# Nanobody design against a Pontibacter RelE/ParE family toxin

The target was a type II toxin-antitoxin system RelE/ParE family toxin from Pontibacter.

Target sequence: MQLGQKEVIWSQKASDEYLATLSYVLEEWGDSAADKFETTIQMQIQRIAQNPQQFPVVSKSKNVRRCVATPHNSLFFRETETQIQILTCFDNRQNPDKLEL

Starting nanobody, numbered sequentially along the chain: QVKLEESGGGSVQTGGSLRLTCAASGRTFGDLAMGWFRQAPGKEREFVSGINRNGDPTGYADSVKGRFTISRDNAKNTVDLQMNSLKPEDTAIYYCAALLFSGTIIRPENVNYWGQGTQVTVSS

Predicted complex (target, then binder):
Amino acid sequence: MQLGQKEVIWSQKASDEYLATLSYVLEEWGDSAADKFETTIQMQIQRIAQNPQQFPVVSKSKNVRRCVATPHNSLFFRETETQIQILTCFDNRQNPDKLEL
Amino acid sequence: QVKLEESGGGSVQTGGSLRLTCAASGRTFGDLAMGWFRQAPGKEREFVSGINRNGDPTGYADSVKGRFTISRDNAKNTVDLQMNSLKPEDTAIYYCAALLFSGTIIRPENVNYWGQGTQVTVSS
């Protein structure tokens, strides 16, 4: 934290997408898989907060980067002067045209 | 969706105590930073207190320091606000607030989920 880490803020859209995915994982694969999913996302959020610039830019005009957080999900985020903003938790298997930033 | 339900509101005389409880539904409780805001008549919603995912209080509004204590119980998926030495200026609707994977809740515009609120009234 002392390295100037910025506060991480999830958009409402990203929060709802995360919760929907977690619910799906729980129903289809059980508690252990859901725990692993939660832990994995938490770890990736820490990586984003510690060094957001390690992740590739996918929209230069909107200043958006992508973290491939699990084999099936990406976190799209933006860094501002004060915050890291998680914009969407996107299912990688969806048509890319459905990505709305 | 996270659903947040507040309880414990009511009327009390100056100097009294109340304990508010916010119950969070669903599996996500361990991913949430939690907090309390309040809104008095004619005023903006203001921060009261916050608590991180690990149960460490992250802040108190200056007006409540020393009188209010925030705590959480991860086994019960609840966050409590113990309010002691209540004053008429504490009269407000108190809202539970939640934020995913964040360390602190300070600003209402950054809150992901709100409860419906519970009324606290402190009479002279």
């Amino acid at each position: 934290m002392q390295l100037g880490q910025k506060e991480v803020i999830w958009s409402q859209k990203a929060s709802d997408e995360y919760l929907a995915t977690l619910s799906y994982v729980l129903e289809e694969w059980g508690d252990s898989a859901a725990d692993k999913f939660e832990t994995t996302i938490q770890m990736q959020i820490q990586r984003i907060a510690q060094n957001p610039q390690q992740f590739p830019v996918v929209s230069k005009s909107k200043n958006v980067r992508r973290c491939v957080a699990t084999p099936h999900n990406s976190l799209f985020f933006r860094e501002t002067e004060t915050q890291i903003q998680i914009l969407t938790c996107f299912d990688n298997r969806q048509n890319p045209d459905k990505l709305e930033l | 969706q996270v659903k947040l339900e507040e309880s414990g509101g009511g009327s009390v005389q100056t100097g009294g105590s109340l304990r508010l409880t916010c119950a969070a539904s669903g599996r996500t409780f361990g991913d949430l930073a939690m907090g309390w805001f309040r809104q008095a008549p004619g005023k903006e919603r203001e921060f009261v207190s916050g608590i991180n995912r690990n149960g460490d209080p992250t802040g108190y509004a200056d007006s409540v320091k020393g009188r209010f204590t925030i705590s959480r119980d991860n086994a019960k998926n609840t966050v409590d606000l113990q309010m002691n030495s209540l004053k008429p200026e504490d009269t407000a609707i108190y809202y539970c607030a939640a934020l995913l994977f964040s360390g602190t809740i300070i600003r209402p515009e950054n809150v992901n989920y709100w409860g419906q609120g519970t009324q606290v009234t402190v009479s002279s």

All structures and effects on binding reported here came from computation, not experiment.

## 1. T28R

In silico, the CDR1 swap T28R lowered affinity for the target. Threonine had rested against the target's helical L19, whereas arginine only grazed L19, S23 and L26. The binder shifted, and its R27 lost salt bridges to the target's D31 and D35, which may explain the setback.

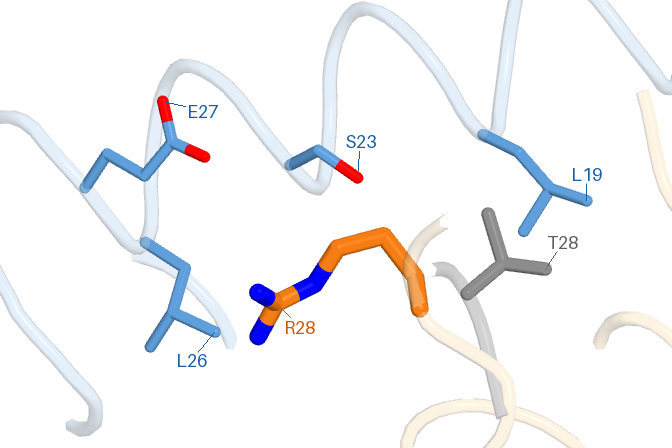
T28R near target L19, S23, L26 and E27, with the old side chain in gray, the new one in orange and target residues in blue. Here and below, any dashes link polar atoms that lie close in one sampled model; the description keeps to bonds found in a majority of the models.

## 2. R27G

R27G, also in CDR1, appeared highly detrimental to predicted binding. Arginine had lain against the target's L22, L26 and A34 while pairing with its acidic D31, D35 and E38. Glycine could supply neither the long stem nor the charge, and the mutant could not be placed reliably on the target.

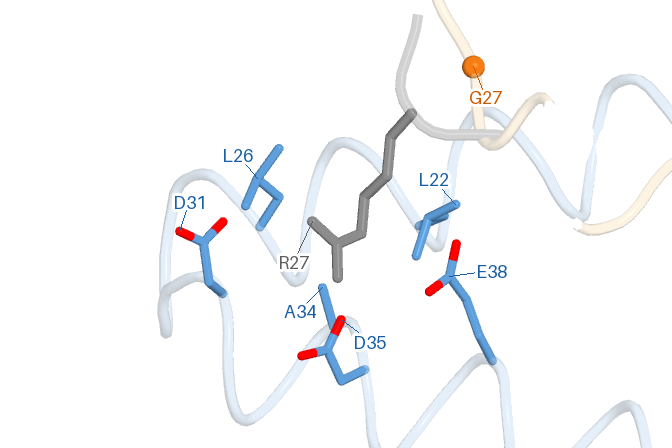
R27G laid onto the earlier pose, near target L22, L26, D31, D35 and E38.

## 3. D31V

Relative to the starting design, the CDR1 swap D31V was predicted to bind better, and it became the running best. The binder's aspartate had hydrogen-bonded to target Y18 but sat close to the like-charged E38. Valine instead met L22, S23 and L26 as the binder repositioned.

The binder's L32 reached target L19 and its R53 paired with target D35, while its R27 gave up salt bridges to target D31 and D35. Removing a negative charge beside an acidic surface probably helped.

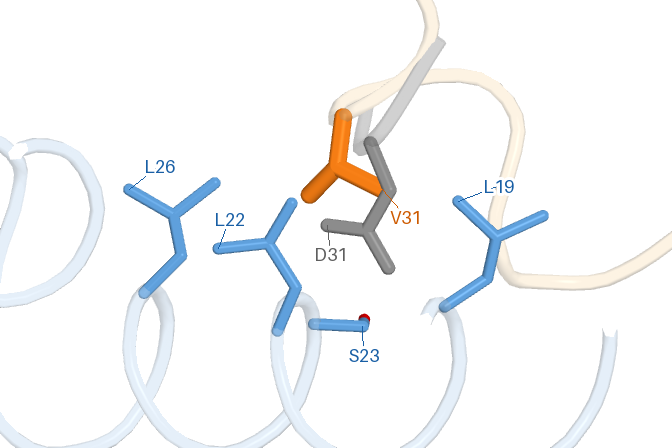
D31V near target L19, L22, S23 and L26, with the old binder laid onto the new pose.

## 4. F101I

The CDR3 swap F101I sharply lowered computed affinity. Phenylalanine had contacted the target's W10, Y18, E38, I41 and Q42, spanning a strand and the neighboring helices. No dependable binding arrangement emerged with isoleucine, suggesting that a shorter, branched side chain could not stand in for the flat ring.

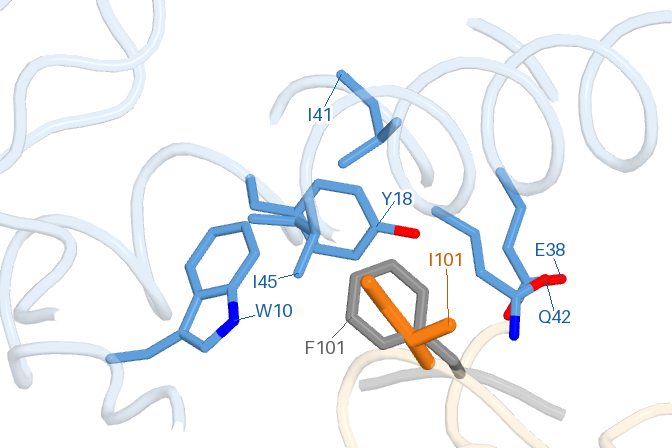
F101I near target W10, Y18, E38, I41 and Q42.

## 5. F101G

F101G appeared very damaging to binding in the model. It removed the side chain that had touched target W10, Y18 and I41, and again the binder's placement was uncertain. An unfilled hydrophobic site and a more flexible CDR3 were both plausible causes.

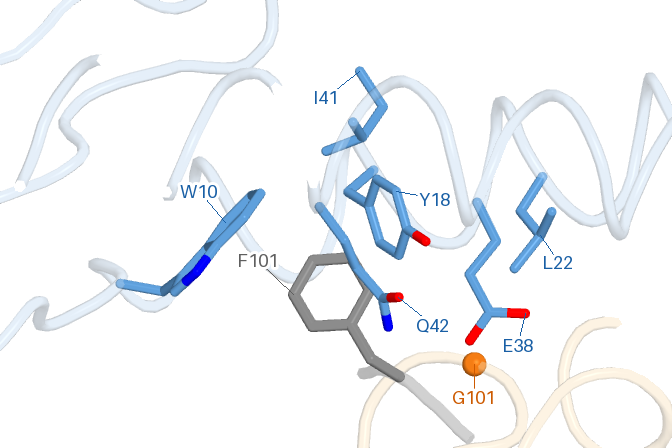
F101G near target W10, Y18, E38, I41 and Q42.

## 6. L100W

Against the running best, the CDR3 swap L100W was expected to bind much worse. Tryptophan touched the same target residues as leucine (W10, S15, Y18 and L19), but the backbone hydrogen bond to Y18 disappeared. The binder's F101 also lost contact with target W10, so the extra bulk may have displaced its neighbor.

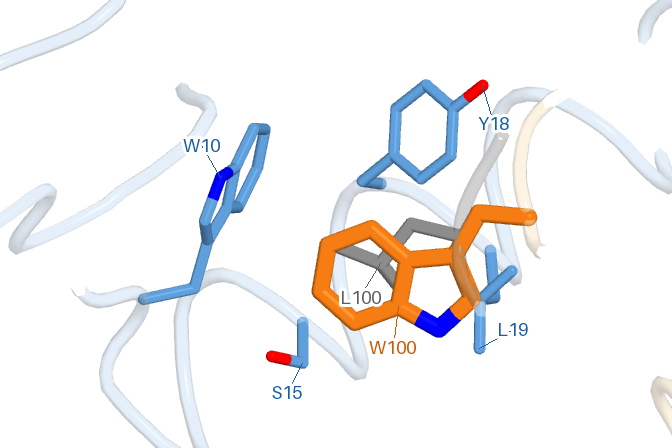
L100W near target W10, S15, Y18 and L19.

## 7. F101Y

In silico, F101Y greatly reduced affinity. Tyrosine kept the contacts with target W10, E38 and Q42 but lost Y18 and I41. The added hydroxyl probably kept the ring from seating as phenylalanine had, and a new hydrogen bond from binder N112 to target S15 did not compensate.

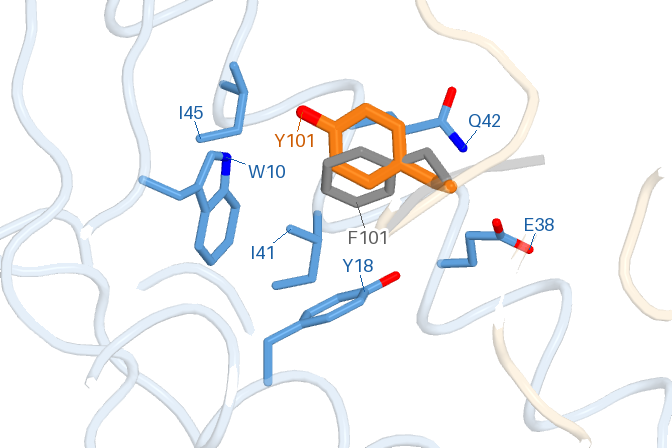
F101Y near target W10, Y18, E38, I41 and Q42.

## 8. R53T

The CDR2 swap R53T appeared detrimental to modelled binding. Arginine had formed salt bridges with the target's D35 and E38, while the short, neutral threonine made no lasting contact. The binder moved, restoring its R27 to target L22, L26 and D31 but pulling its V31 off target L22 and S23. The lost charge pairing was the likely cost.

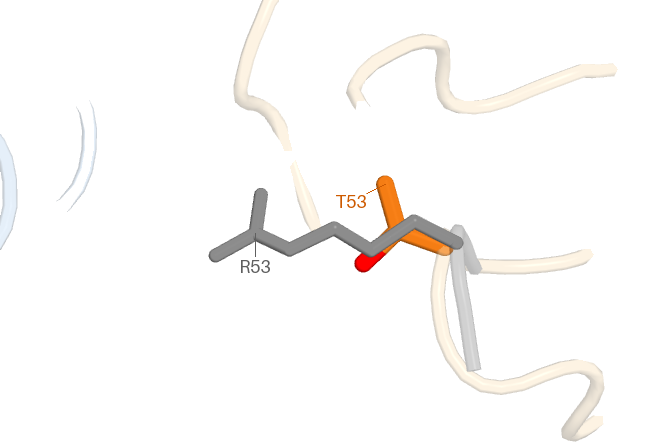
R53T with the old binder laid onto the new pose and no target residue close enough to draw.

## 9. V31I

Relative to the running best, V31I was predicted to bind far worse. Of valine's partners on the target, isoleucine kept L22 and lost S23 and L26. Binder L100 also lost its backbone hydrogen bond to target Y18. A larger aliphatic side chain thus brought no extra packing, though the contacts did not fully explain so large a drop.

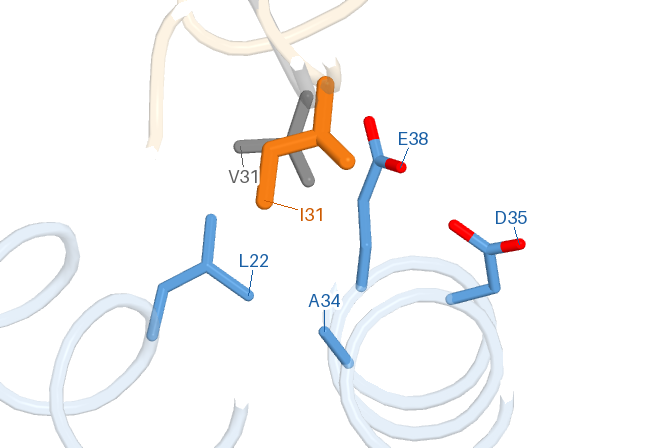
V31I near target L22, A34, D35 and E38, with the old binder laid onto the new pose.

## 10. R53S

R53S lowered computed affinity substantially. Like threonine, serine lost the salt bridges to target D35 and E38 and found no stable partner. New salt bridges from binder R27 to target E27 and from binder R107 to target E7 did not make up the difference. Both swaps pointed to a need for a long, positively charged side chain here.

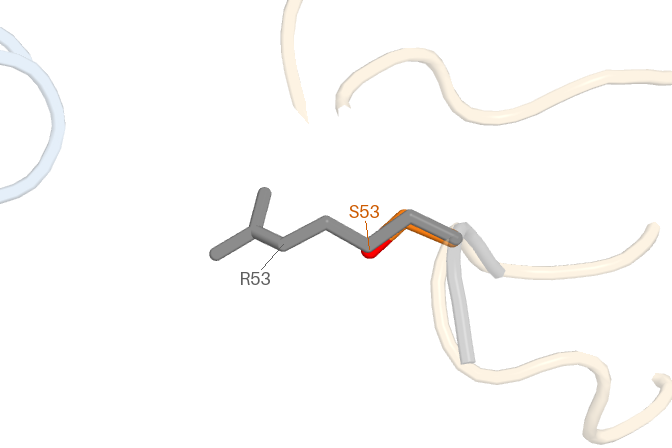
R53S with the old binder laid onto the new pose and no target residue near enough to show.

## 11. F101W

F101W appeared strongly unfavorable for predicted binding. Tryptophan retained target W10, Y18, E38 and Q42 but lost I41, and the backbone hydrogen bond from binder L100 to target Y18 broke. Aromatic character alone seemed insufficient, perhaps because the larger ring fitted the site poorly.

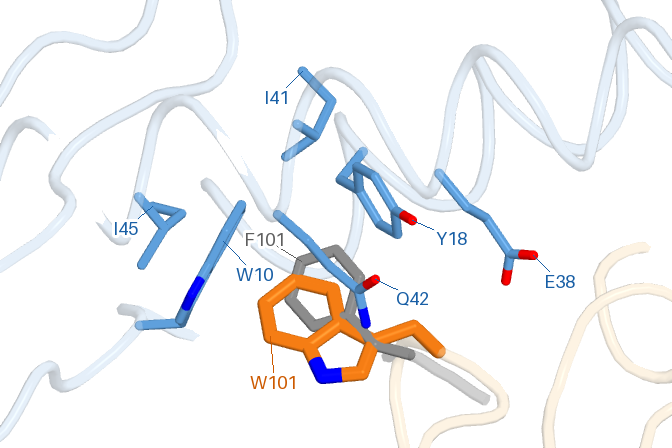
F101W near target W10, Y18, E38, I41 and Q42.

## 12. V31H

Compared with the running best, V31H was expected to bind far better, and it was carried forward. Histidine kept valine's contact with target L22, traded S23 and L26 for A34 and D35, and hydrogen-bonded to E38. Binder T28 moved from target L19 to L22 and S23, and binder R27 touched target E27.

Histidine probably suited this mixed surface because it could both pack against leucine and donate a hydrogen bond to glutamate, which aspartate, valine and isoleucine had not done. Binder L100 lost its backbone hydrogen bond to target Y18 here too, so that bond was apparently dispensable.

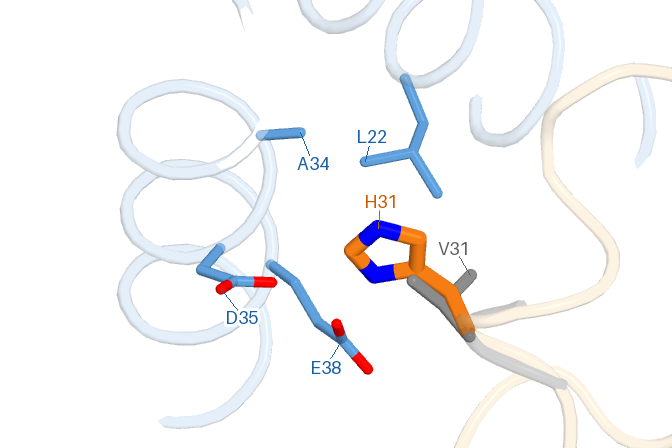
V31H near target L22, A34, D35 and E38, with the old binder laid onto the new pose.

## 13. L32V

In silico, the CDR1 swap L32V caused a large drop in affinity. Leucine had sat against target L19, which the shorter valine scarcely reached. Binder H31 also lost target A34 and D35, and binder F101 lost target E38, suggesting that L32 helped hold both loops in place.

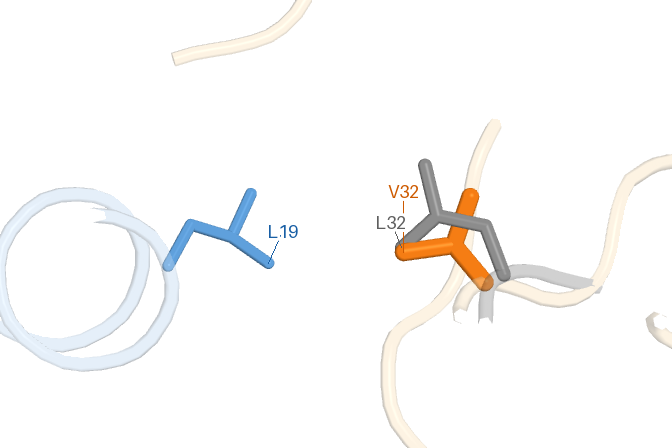
L32V beside target L19.

## 14. E109Y

The CDR3 swap E109Y appeared detrimental to computed binding. Glutamate had been near the like-charged E7 on the target's strand, and tyrosine replaced that proximity with packing against E7 and I9. Binder H31 lost its contact with target D35, but the local changes looked favorable and did not explain the result.

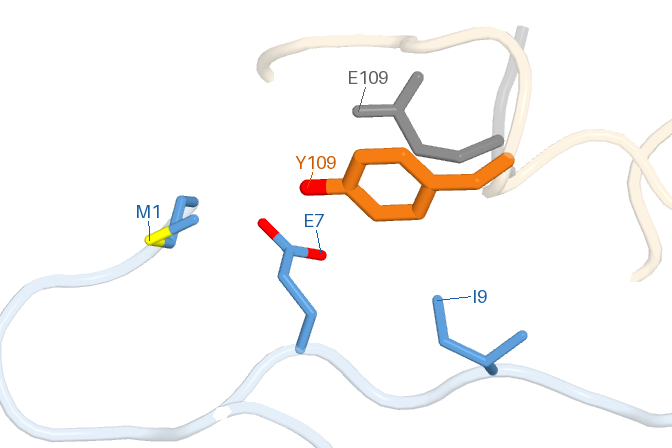
E109Y near target M1, E7 and I9.

## 15. F101L

Relative to the running best, F101L was predicted to bind much more weakly. Leucine kept target W10 and Q42 and reached I45, but gave up Y18 and E38. In CDR1, binder H31 lost target D35 and binder L32 lost target L19. Taken with the other swaps at 101, this suggested that phenylalanine's particular shape mattered more than hydrophobicity alone.

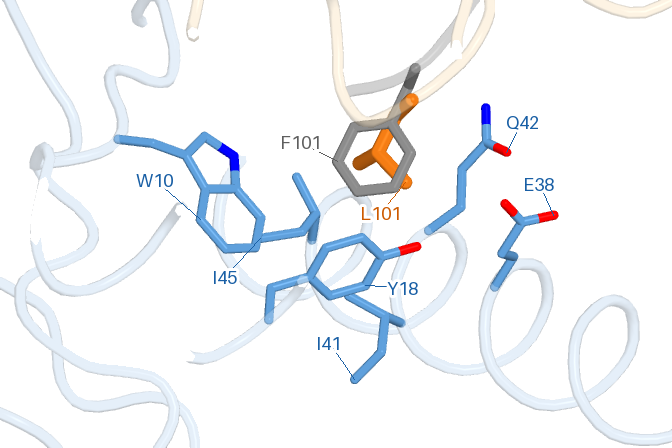
F101L near target W10, Y18, E38, Q42 and I45.

## 16. Y113T

The CDR3 swap Y113T markedly lowered modelled affinity. Tyrosine had lain against target S15 and L19, hydrogen-bonding to D16 and to the backbone of S15 and D16. Threonine, presumably too short, kept no consistent contact. Binder H31 and L32 again lost target D35 and L19, respectively.

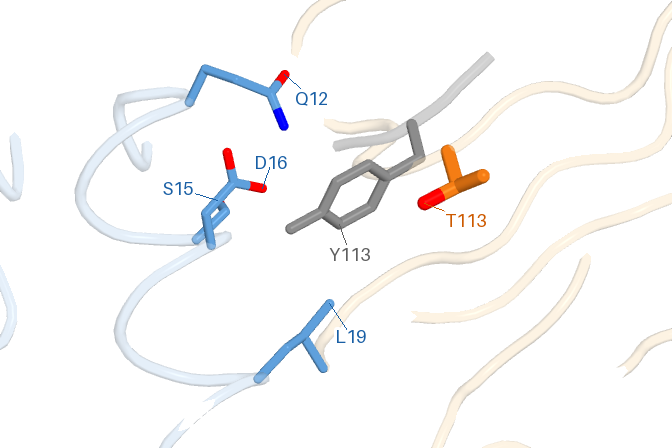
Y113T near target Q12, S15, D16 and L19.

## The best design and what the target favors

The best design was the mutant from trial 12. It carried D31H, reached by way of valine, as its only change from the start. It was predicted to bind far better than the starting nanobody, with a confidently modelled interface.

Final sequence: QVKLEESGGGSVQTGGSLRLTCAASGRTFGHLAMGWFRQAPGKEREFVSGINRNGDPTGYADSVKGRFTISRDNAKNTVDLQMNSLKPEDTAIYYCAALLFSGTIIRPENVNYWGQGTQVTVSS

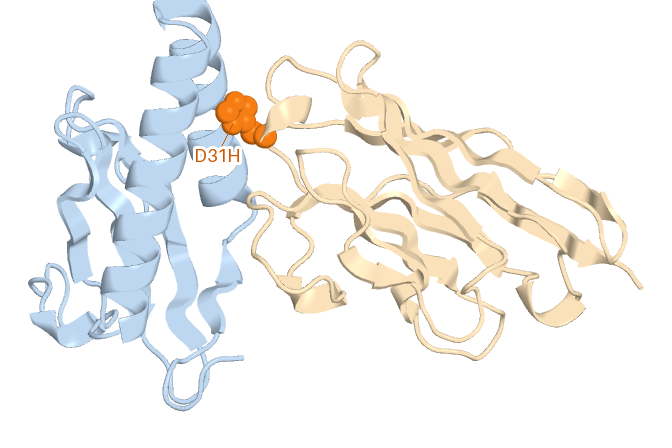
The final complex, with the target in pale blue, the binder in pale orange and the changed side chain as orange spheres.

The predictions favored closely fitted hydrophobic side chains around the target's W10, Y18 and L19. On the binder, that meant phenylalanine at 101, leucines at 100 and 32, and tyrosine at 113 to combine packing with hydrogen bonds to target S15 and D16. At the target's acidic D35 and E38, they favored arginine at binder position 53 and histidine at 31, whose ring also met target L22. Binder R27 and T28 were worth keeping, though each was tested only in the starting design.

The predictions argued against an acidic residue near target E38, against shortening the binder's side chains at 27, 32, 53 or 113, and against extra bulk at 28 or 100. Every replacement tried for binder F101, larger or smaller, fared far worse. Conservative swaps were not necessarily safe, and relieving a like-charge contact, as at binder position 109, did not guarantee better predicted binding.